The target is the type 3 secretion system pilotin of Shigella flexneri.

Target sequence: CALKSSSNSEKEWHIVPVSKDYFSIPNDLLWSFNTTNKSINVYSKCISGKAVYSFNAGKFMGNFNVKEVDGCFMDAQKIAIDKLFSMLKDGVVLKGNKINDTILIEKDGEVKLKLIRGI

Starting antibody Fv, with its heavy chain (HC) and light chain (LC) each numbered sequentially: VH: QVQLVQSGAEVKKPGASVKVSCKASGYTFRYDTIHWVRQAPGQGLEWMGYIILGYGVAKYNEKFKGKATMTSDTSASTAYMELSSLRSDDTAVYYCARAKTSDGPFEYWGQGTTVTVSS VL: DIVMTQSPSTLSASVGDRVTITCKASQSVAPFVAWYQQKPGKAPKLLISDASTLQSGVPSRFSGSGSGTEFTLTISSLQPDDFATYFCQQYWDEPWTFGQGTKLEIK

Folding the sequences together gives this model.
Amino acid sequence: CALKSSSNSEKEWHIVPVSKDYFSIPNDLLWSFNTTNKSINVYSKCISGKAVYSFNAGKFMGNFNVKEVDGCFMDAQKIAIDKLFSMLKDGVVLKGNKINDTILIEKDGEVKLKLIRGI
Amino acid sequence: QVQLVQSGAEVKKPGASVKVSCKASGYTFRYDTIHWVRQAPGQGLEWMGYIILGYGVAKYNEKFKGKATMTSDTSASTAYMELSSLRSDDTAVYYCARAKTSDGPFEYWGQGTTVTVSS
Amino acid sequence: DIVMTQSPSTLSASVGDRVTITCKASQSVAPFVAWYQQKPGKAPKLLISDASTLQSGVPSRFSGSGSGTEFTLTISSLQPDDFATYFCQQYWDEPWTFGQGTKLEIK
């Protein structure tokens, strides 16, 4: 399972776009989660999205409480960010690749984003 | 080791202003978030807001907008908070604080700066 | 604003007692709750993050639990060093808010 390979709470993952809807995603977004209490923070300097997530049979869902600093993002970035959190609220499939330490985020059978270790 | 060292106690008259400093040491200060928390005598703790260092971008608890101005000097590894138009009910201890891994709970605290406003 | 209500306001107990301090949030914030200890004249010290995660260097007699809107800090066997005021804090939604504090007095 993808979240098993991520281990406890202290690992950070970069969010890297694959689908064109997400090409404007800020390149400094990090994904940090705690598998013990199922909390997650998706954040950068100017934004923090917090949720308690569910993860069952590969399906990840999180209804994020998002806070951002006004004026930090261009319109296209804001749109991509809103799409990201909306997609995660609807639910996505996470697929892990243990060899590459990569997690694929799929929606409707299409890879939208991937998570890559921040090292 | 991470330390936050604040400027010394201040005694001010109503209507004056005061600028409290918070100097970080023991780590690279760039792009960190410094929060400010106040504690009136015999009272609980109130979150005032934060500043994102390097950027110099601040976010304020609405209660303190117009009272507090947060700035930073990245080259000096120092965050500042200025309180304007002081009144006697601004008398409090003012702390700077830093979260551990995100905008979560505060692992590191300055020693506090007592500001006394008396006529 | 999310209101964090602590109970009791003051708690008197003897060394060796098990004590429990409760914090109730005005809406669901779990697990984004922290507990702090504050001794007179000193800054708060973080004890518990994310409702139940004990911070490094904090004695194992301290524990946290809770879900939804209700959270507890438990000291399993009270020691003289535990005399202090305790605060809960939510960091689910801005503004971050603290409970009003619980003063723990040791007989």

All structures and binding effects described here are inferred by computation rather than observed in experiments.

Step 1 makes three substitutions, HC Y31F + HC V57L + LC W96P, which together are likely a large improvement. The starting antibody cannot be placed reliably on the target, whereas this one can. In CDR-H1, HC F31 lacks the tyrosine hydroxyl and rests against target S44 and K45. In CDR-H2, the longer HC L57 reaches a nonpolar patch at target V69 and C72. LC P96, in CDR-L3, makes no lasting contact. No single substitution can take the credit, and all three enter the working design.

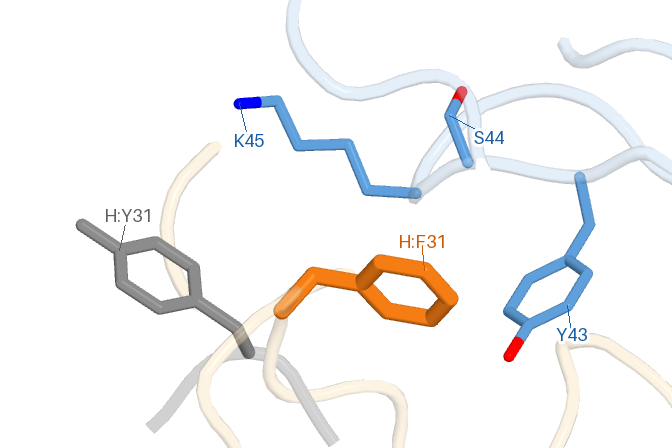
HC Y31F beside target Y43, S44 and K45, with the old side chain in gray, the new one in orange and target residues in blue. Each close-up shows one of several predicted models, with close polar atoms joined by dashes; the description keeps to bonds found in a majority of the models.

Step 2 tries HC F31Y + HC L57V + LC A30L, and the predicted outcome is a large loss of binding. Both HC positions revert to their starting residues, while leucine replaces a CDR-L1 alanine that only grazes target V52. The complex no longer has a well-defined arrangement. This suggests that one or both HC substitutions from step 1 matter, although the LC leucine could also be responsible. The working design is unchanged.

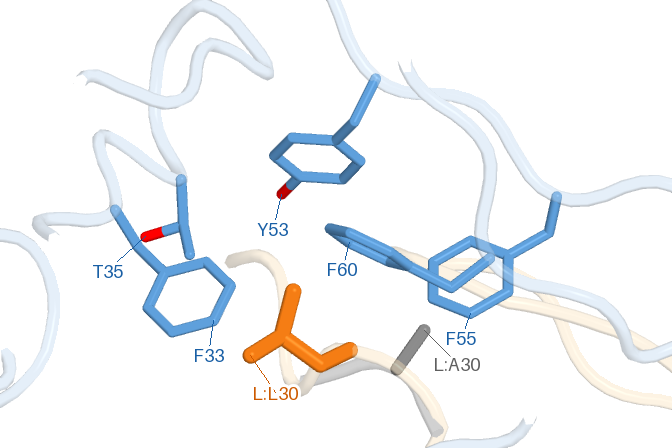
LC A30L with target F33, T35, Y53, F55 and F60, the old binder superimposed on the new pose.

With HC I52Q in step 3, the binder probably holds the target less tightly, though the prediction is uncertain. The CDR-H2 isoleucine lies against target K45, C46 and V69, while glutamine merely brushes K45. HC Y55 also loses target C46, and LC hydrogen bonds to target K50 and N65 disappear. A polar amide seems a poor match for a site made largely of nonpolar groups, including the lysine's hydrocarbon stem. Isoleucine stays.

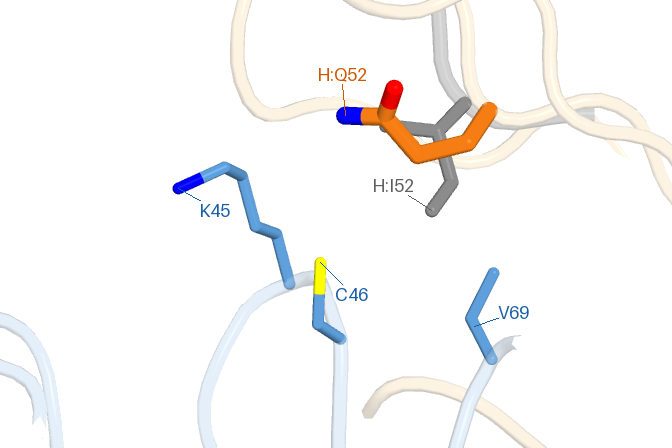
HC I52Q beside target K45, C46 and V69.

Step 4, HC R30Y, is likely a major setback. The CDR-H1 arginine forms a salt bridge with target E12 and leans on target L30. With tyrosine there, no dependable binding mode emerges. An aromatic ring can cover a leucine but cannot supply a positive charge to pair with glutamate, which may explain the result. The substitution is dropped.

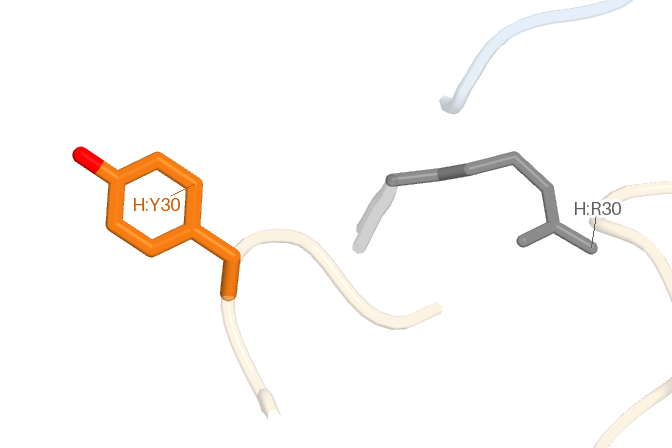
HC R30Y, the old binder superimposed on the new pose, with no target residue near enough to draw.

In step 5, the computed outcome of LC W92E is a large loss of binding. This CDR-L3 tryptophan lies across target K50 and N65, and its backbone hydrogen-bonds to N65. The glutamate variant finds no reliable position on the target. Although an acid near a lysine might look attractive, the site appears to value the broad indole surface more than an opposite charge. The working design keeps tryptophan.

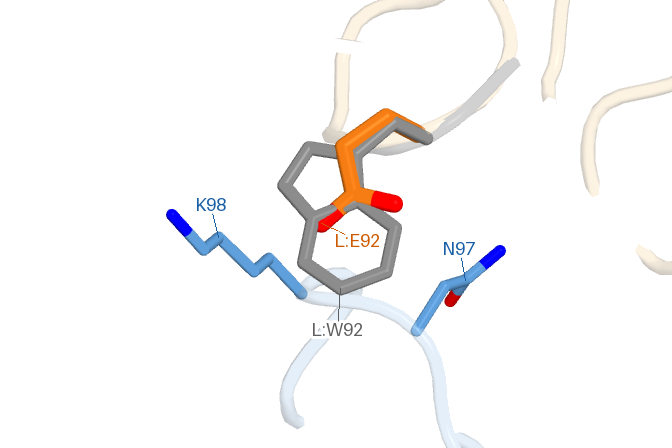
LC W92E with target N97 and K98, the old binder superimposed on the new pose.

With LC W92L in step 6, the binder is predicted to bind far less tightly. The tryptophan's contacts with target K50 and N65 again give way to an uncertain placement. Because leucine is nonpolar, the result for glutamate is hard to blame on charge alone. The two variants together suggest a need for the size and flat shape of tryptophan, which is retained.

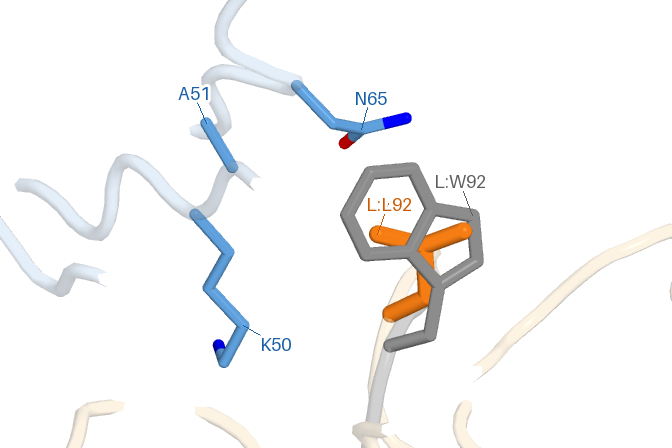
LC W92L beside target K50, A51 and N65.

Step 7, HC L57I, is likely a setback. Both isomers touch target V69 and C72. Elsewhere, LC D93 loses its hydrogen bond to target N65, while CDR-H1 picks up contacts with target L3 and S5. Isoleucine branches closer to the backbone and may seat the loop differently, but the contacts offer no clear explanation. Leucine remains.

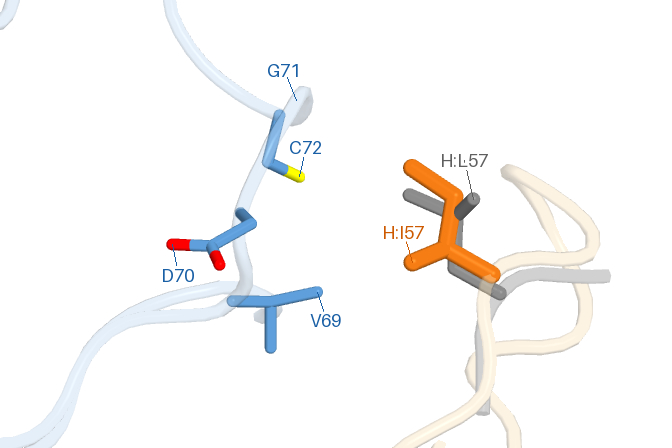
HC L57I beside target V69, D70, G71 and C72.

In step 8, the predicted outcome of LC A30Y is a gain in binding. Where alanine scarcely reaches target V52, tyrosine settles against target N37. The ring plausibly spans a gap that a methyl group leaves open, offering a flat surface to the asparagine. LC Y30 joins the working design.

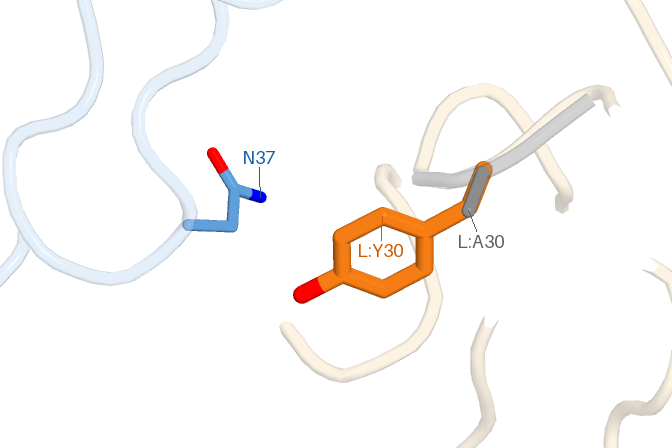
LC A30Y beside target N37.

Step 9 combines HC Y55M + LC D50Y + LC T53Y, and the binder is expected to bind less tightly. In CDR-H2, HC Y55 covers target K45, C46 and C72, of which methionine keeps only C72. The CDR-L2 changes look helpful in themselves. LC Y50 removes a negative charge near target E10, touches target S9 and S39, and preserves a backbone hydrogen bond to target N37. LC Y53 trades a glancing contact with target N34 for packing and a hydrogen bond at E10. However, LC Y30 comes away from N37. The lost aromatic contacts may outweigh the gains, but the three effects cannot be separated, and none of the substitutions is kept.

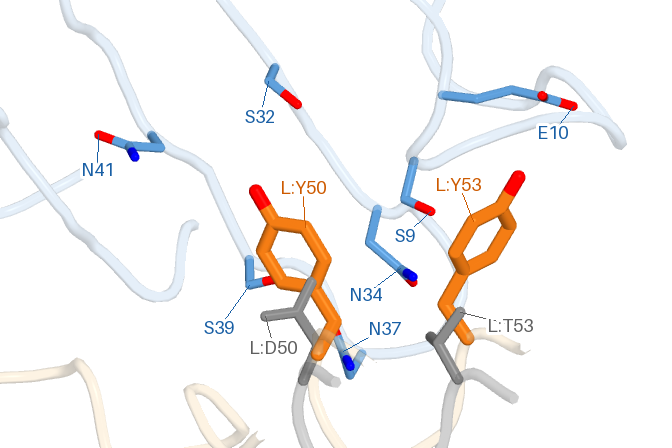
LC D50Y + LC T53Y beside target S9, E10, S32, N34, N37, S39 and N41.

Step 10, LC Y30E, is likely a major setback. Glutamate gives up the ring's contact with target N37 and, like the original alanine, only skims target V52. New hydrogen bonds form elsewhere, but HC K59 loses its bond to the backbone of target E68, and LC E94 leaves target K67. A charge with no partner seems a poor exchange for an aromatic surface, so tyrosine stays.

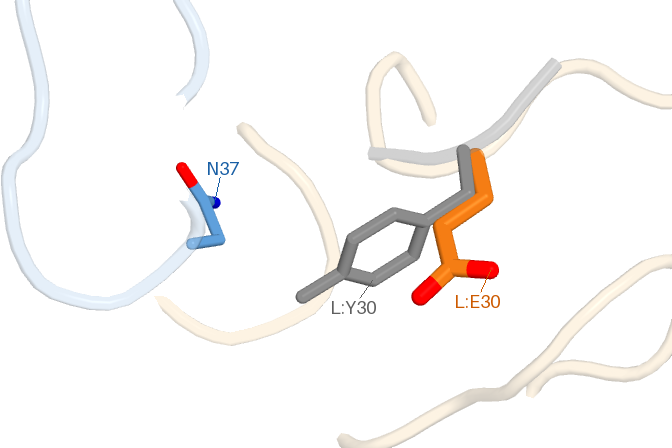
LC Y30E beside target N37.

In step 11, the modelled outcome of LC D93Q is a large loss of binding. In the current working design, this CDR-L3 aspartate forms a salt bridge with target K67. The longer, neutral glutamine makes only marginal contact with target N65 and K67. HC D103 takes over the salt bridge, but CDR-L1 loses packing at target N37 and S39, so the cost may come from a wider shift of the LC. Aspartate is retained.

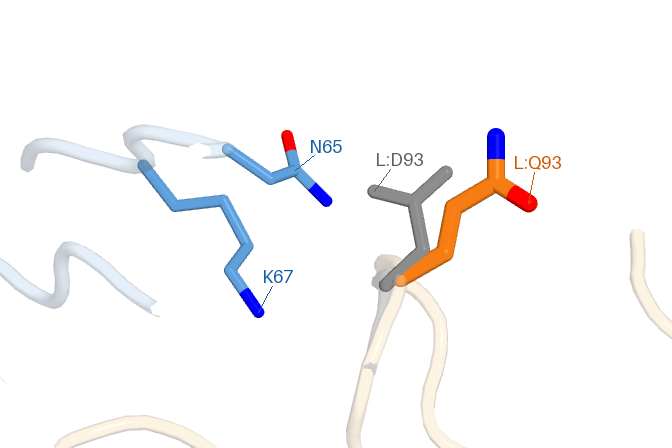
LC D93Q beside target N65 and K67.

With HC F31Y alone in step 12, the binder is predicted to bind less tightly. Phenylalanine sits against target K45, whereas tyrosine hardly meets it. HC T101 also loses target Y43, and the positive HC R98 comes close to the equally positive K45. In this arrangement of the interface, the added hydroxyl seems to disturb packing without earning a hydrogen bond. Phenylalanine stays.

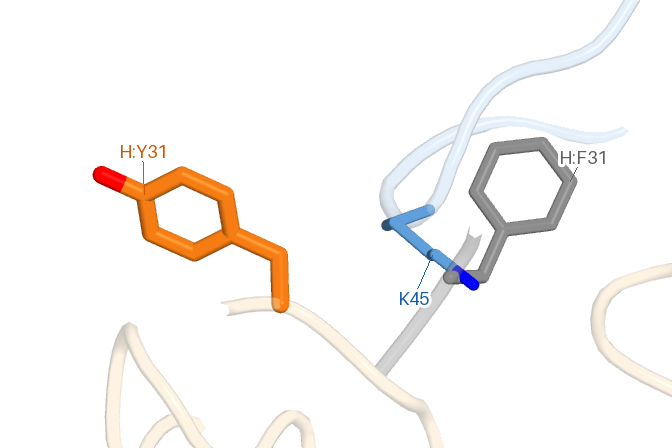
HC F31Y with target K45, the old binder superimposed on the new pose.

Step 13, LC P31N, is likely a large setback. The CDR-L1 proline nestles against target N37 and S39. Asparagine still touches N37 and adds hydrogen bonds to its side chain and backbone, but lets go of S39. LC Y30 also loses N37, and HC I52 loses target V69. Proline's rigidity may hold the loop in a useful shape, and new hydrogen bonds often gain little when they replace bonds to water. The substitution is discarded.

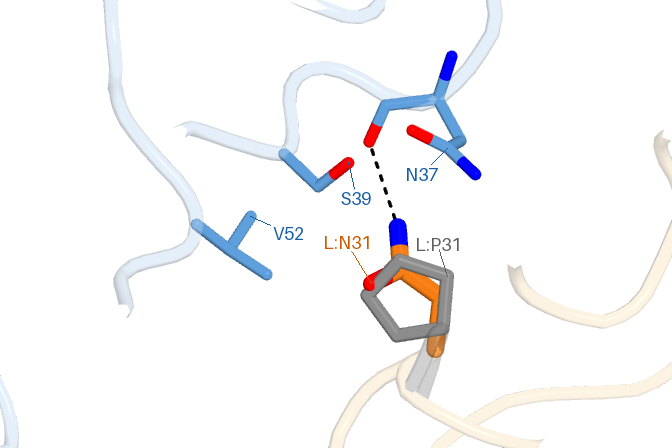
LC P31N beside target N37, S39 and V52.

In step 14, the predicted outcome of HC T101I is a probable loss of binding. The CDR-H3 threonine contacts target Y43, and isoleucine extends that contact to target N41. Meanwhile, CDR-H2 loosens: HC I52 loses target C46, HC L57 loses target C72, and HC K59 loses its hydrogen bond to target E68. The extra bulk may improve the local fit at the expense of another loop. Threonine remains.

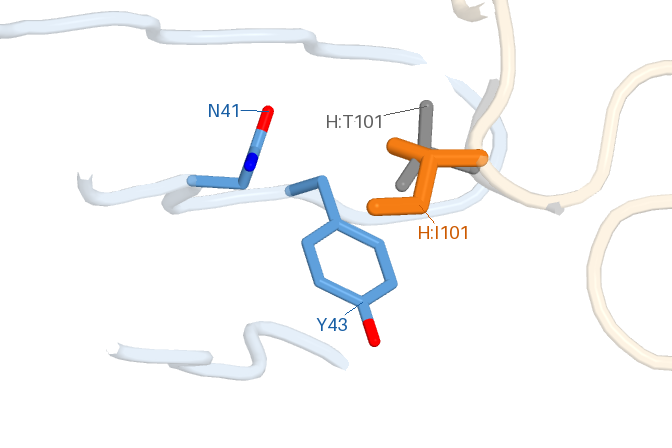
HC T101I beside target N41 and Y43.

With HC G104D in step 15, the binder is predicted to bind far more tightly. The CDR-H3 glycine has no persistent contact, and aspartate itself only just reaches target K50. The larger change is in its neighbour, HC D103, which now presses against target S48 and K50 and hydrogen-bonds to K50 through its backbone. CDR-H2 gives up some packing at target C46 and V69. Replacing a flexible glycine may steady the loop while placing a negative charge near a lysine. HC D104 enters the working design.

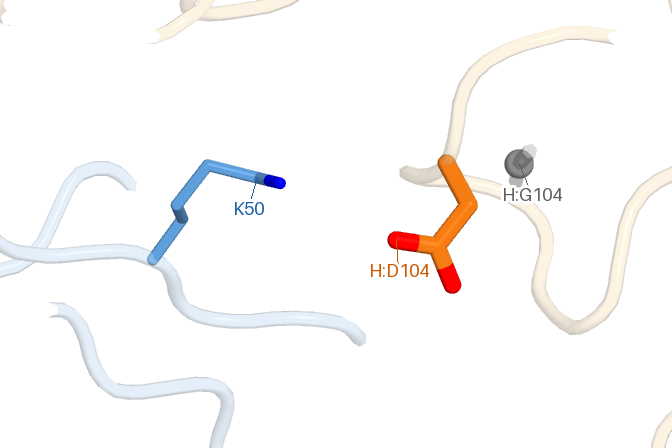
HC G104D beside target K50.

Step 16 repeats HC F31Y in this new working design, and it is likely a wash. Phenylalanine now contacts target D28, Y43, S44 and K45. Tyrosine keeps the last three, adds target L30 and hydrogen-bonds to the backbone of D28. Other CDR-H1 residues gain contacts with target S5 and H14, while CDR-L1 loses some at target A51 and V52. Unlike in step 12, the tyrosine finds a polar partner, which may offset the cost of its hydroxyl. The working design keeps phenylalanine.

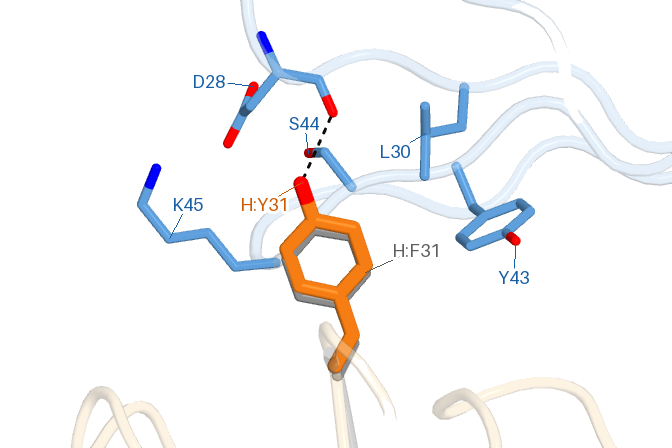
HC F31Y beside target D28, L30, Y43, S44 and K45.

In step 17, the computed outcome of LC D93S is no real change in binding. The aspartate now hydrogen-bonds to target N65, while HC D103 supplies the salt bridge to target K67. Serine touches both target residues only lightly, but salt bridges appear between HC K100 and target E12 and between HC D104 and target K50. LC D93 may matter less once K67 has another partner, although both the replacement and the background differ from step 11. Aspartate stays.

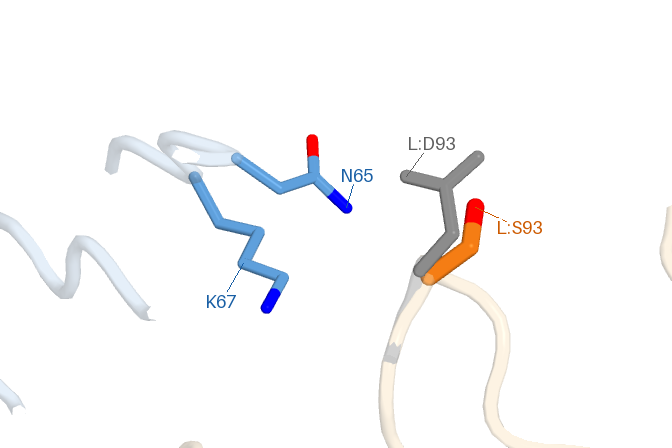
LC D93S beside target N65 and K67.

The best design overall is the one from step 15. It carries HC Y31F + HC V57L + HC G104D + LC A30Y + LC W96P, has a confidently modelled interface, and is predicted to bind far better than the starting antibody.

Final sequence: VH: QVQLVQSGAEVKKPGASVKVSCKASGYTFRFDTIHWVRQAPGQGLEWMGYIILGYGLAKYNEKFKGKATMTSDTSASTAYMELSSLRSDDTAVYYCARAKTSDDPFEYWGQGTTVTVSS VL: DIVMTQSPSTLSASVGDRVTITCKASQSVYPFVAWYQQKPGKAPKLLISDASTLQSGVPSRFSGSGSGTEFTLTISSLQPDDFATYFCQQYWDEPPTFGQGTKLEIK

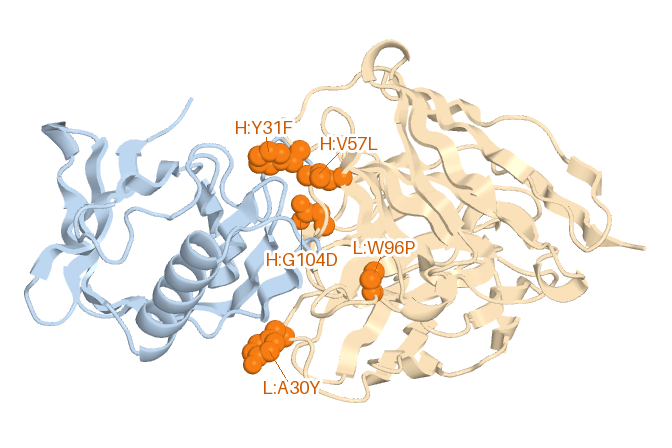
The whole final complex, with the target in pale blue, the binder in pale orange and side chains that differ from the start as orange spheres.

Against this target, the predictions favor a binder built around three target lysines, K45, K50 and K67. At K45 they favor nonpolar and aromatic packing from HC F31, I52, Y55 and L57, with the small HC T101 against nearby target Y43. At K50 and K67 they favor an acidic CDR-H3, in which HC D103 makes the main contacts and HC D104 appears to support it. Aromatic LC residues complete that site: LC W92 covers target K50 and N65, and LC F32 spans target S39 and K50 to V52. Beside them, a ring at LC 30 and a proline at LC 31 are preferred, both resting on target V52 in the final model. Long basic side chains add further contacts, with HC R30 on target L30, HC K100 paired with target E12, and HC K59 bonded to the backbone of target E68.

The predictions argue against smaller residues in place of LC W92, tyrosine at HC 30, isoleucine at HC 57, glutamate at LC 30, asparagine at LC 31 and glutamine at LC 93. Less certainly, they disfavor a polar residue at HC 52 and added bulk at HC 101. Tyrosine at HC 31 and serine at LC 93 are tolerated in the final design but bring no predicted gain. In general, the predictions favor preserving the fit of the neighbouring loops over adding a local contact at their expense.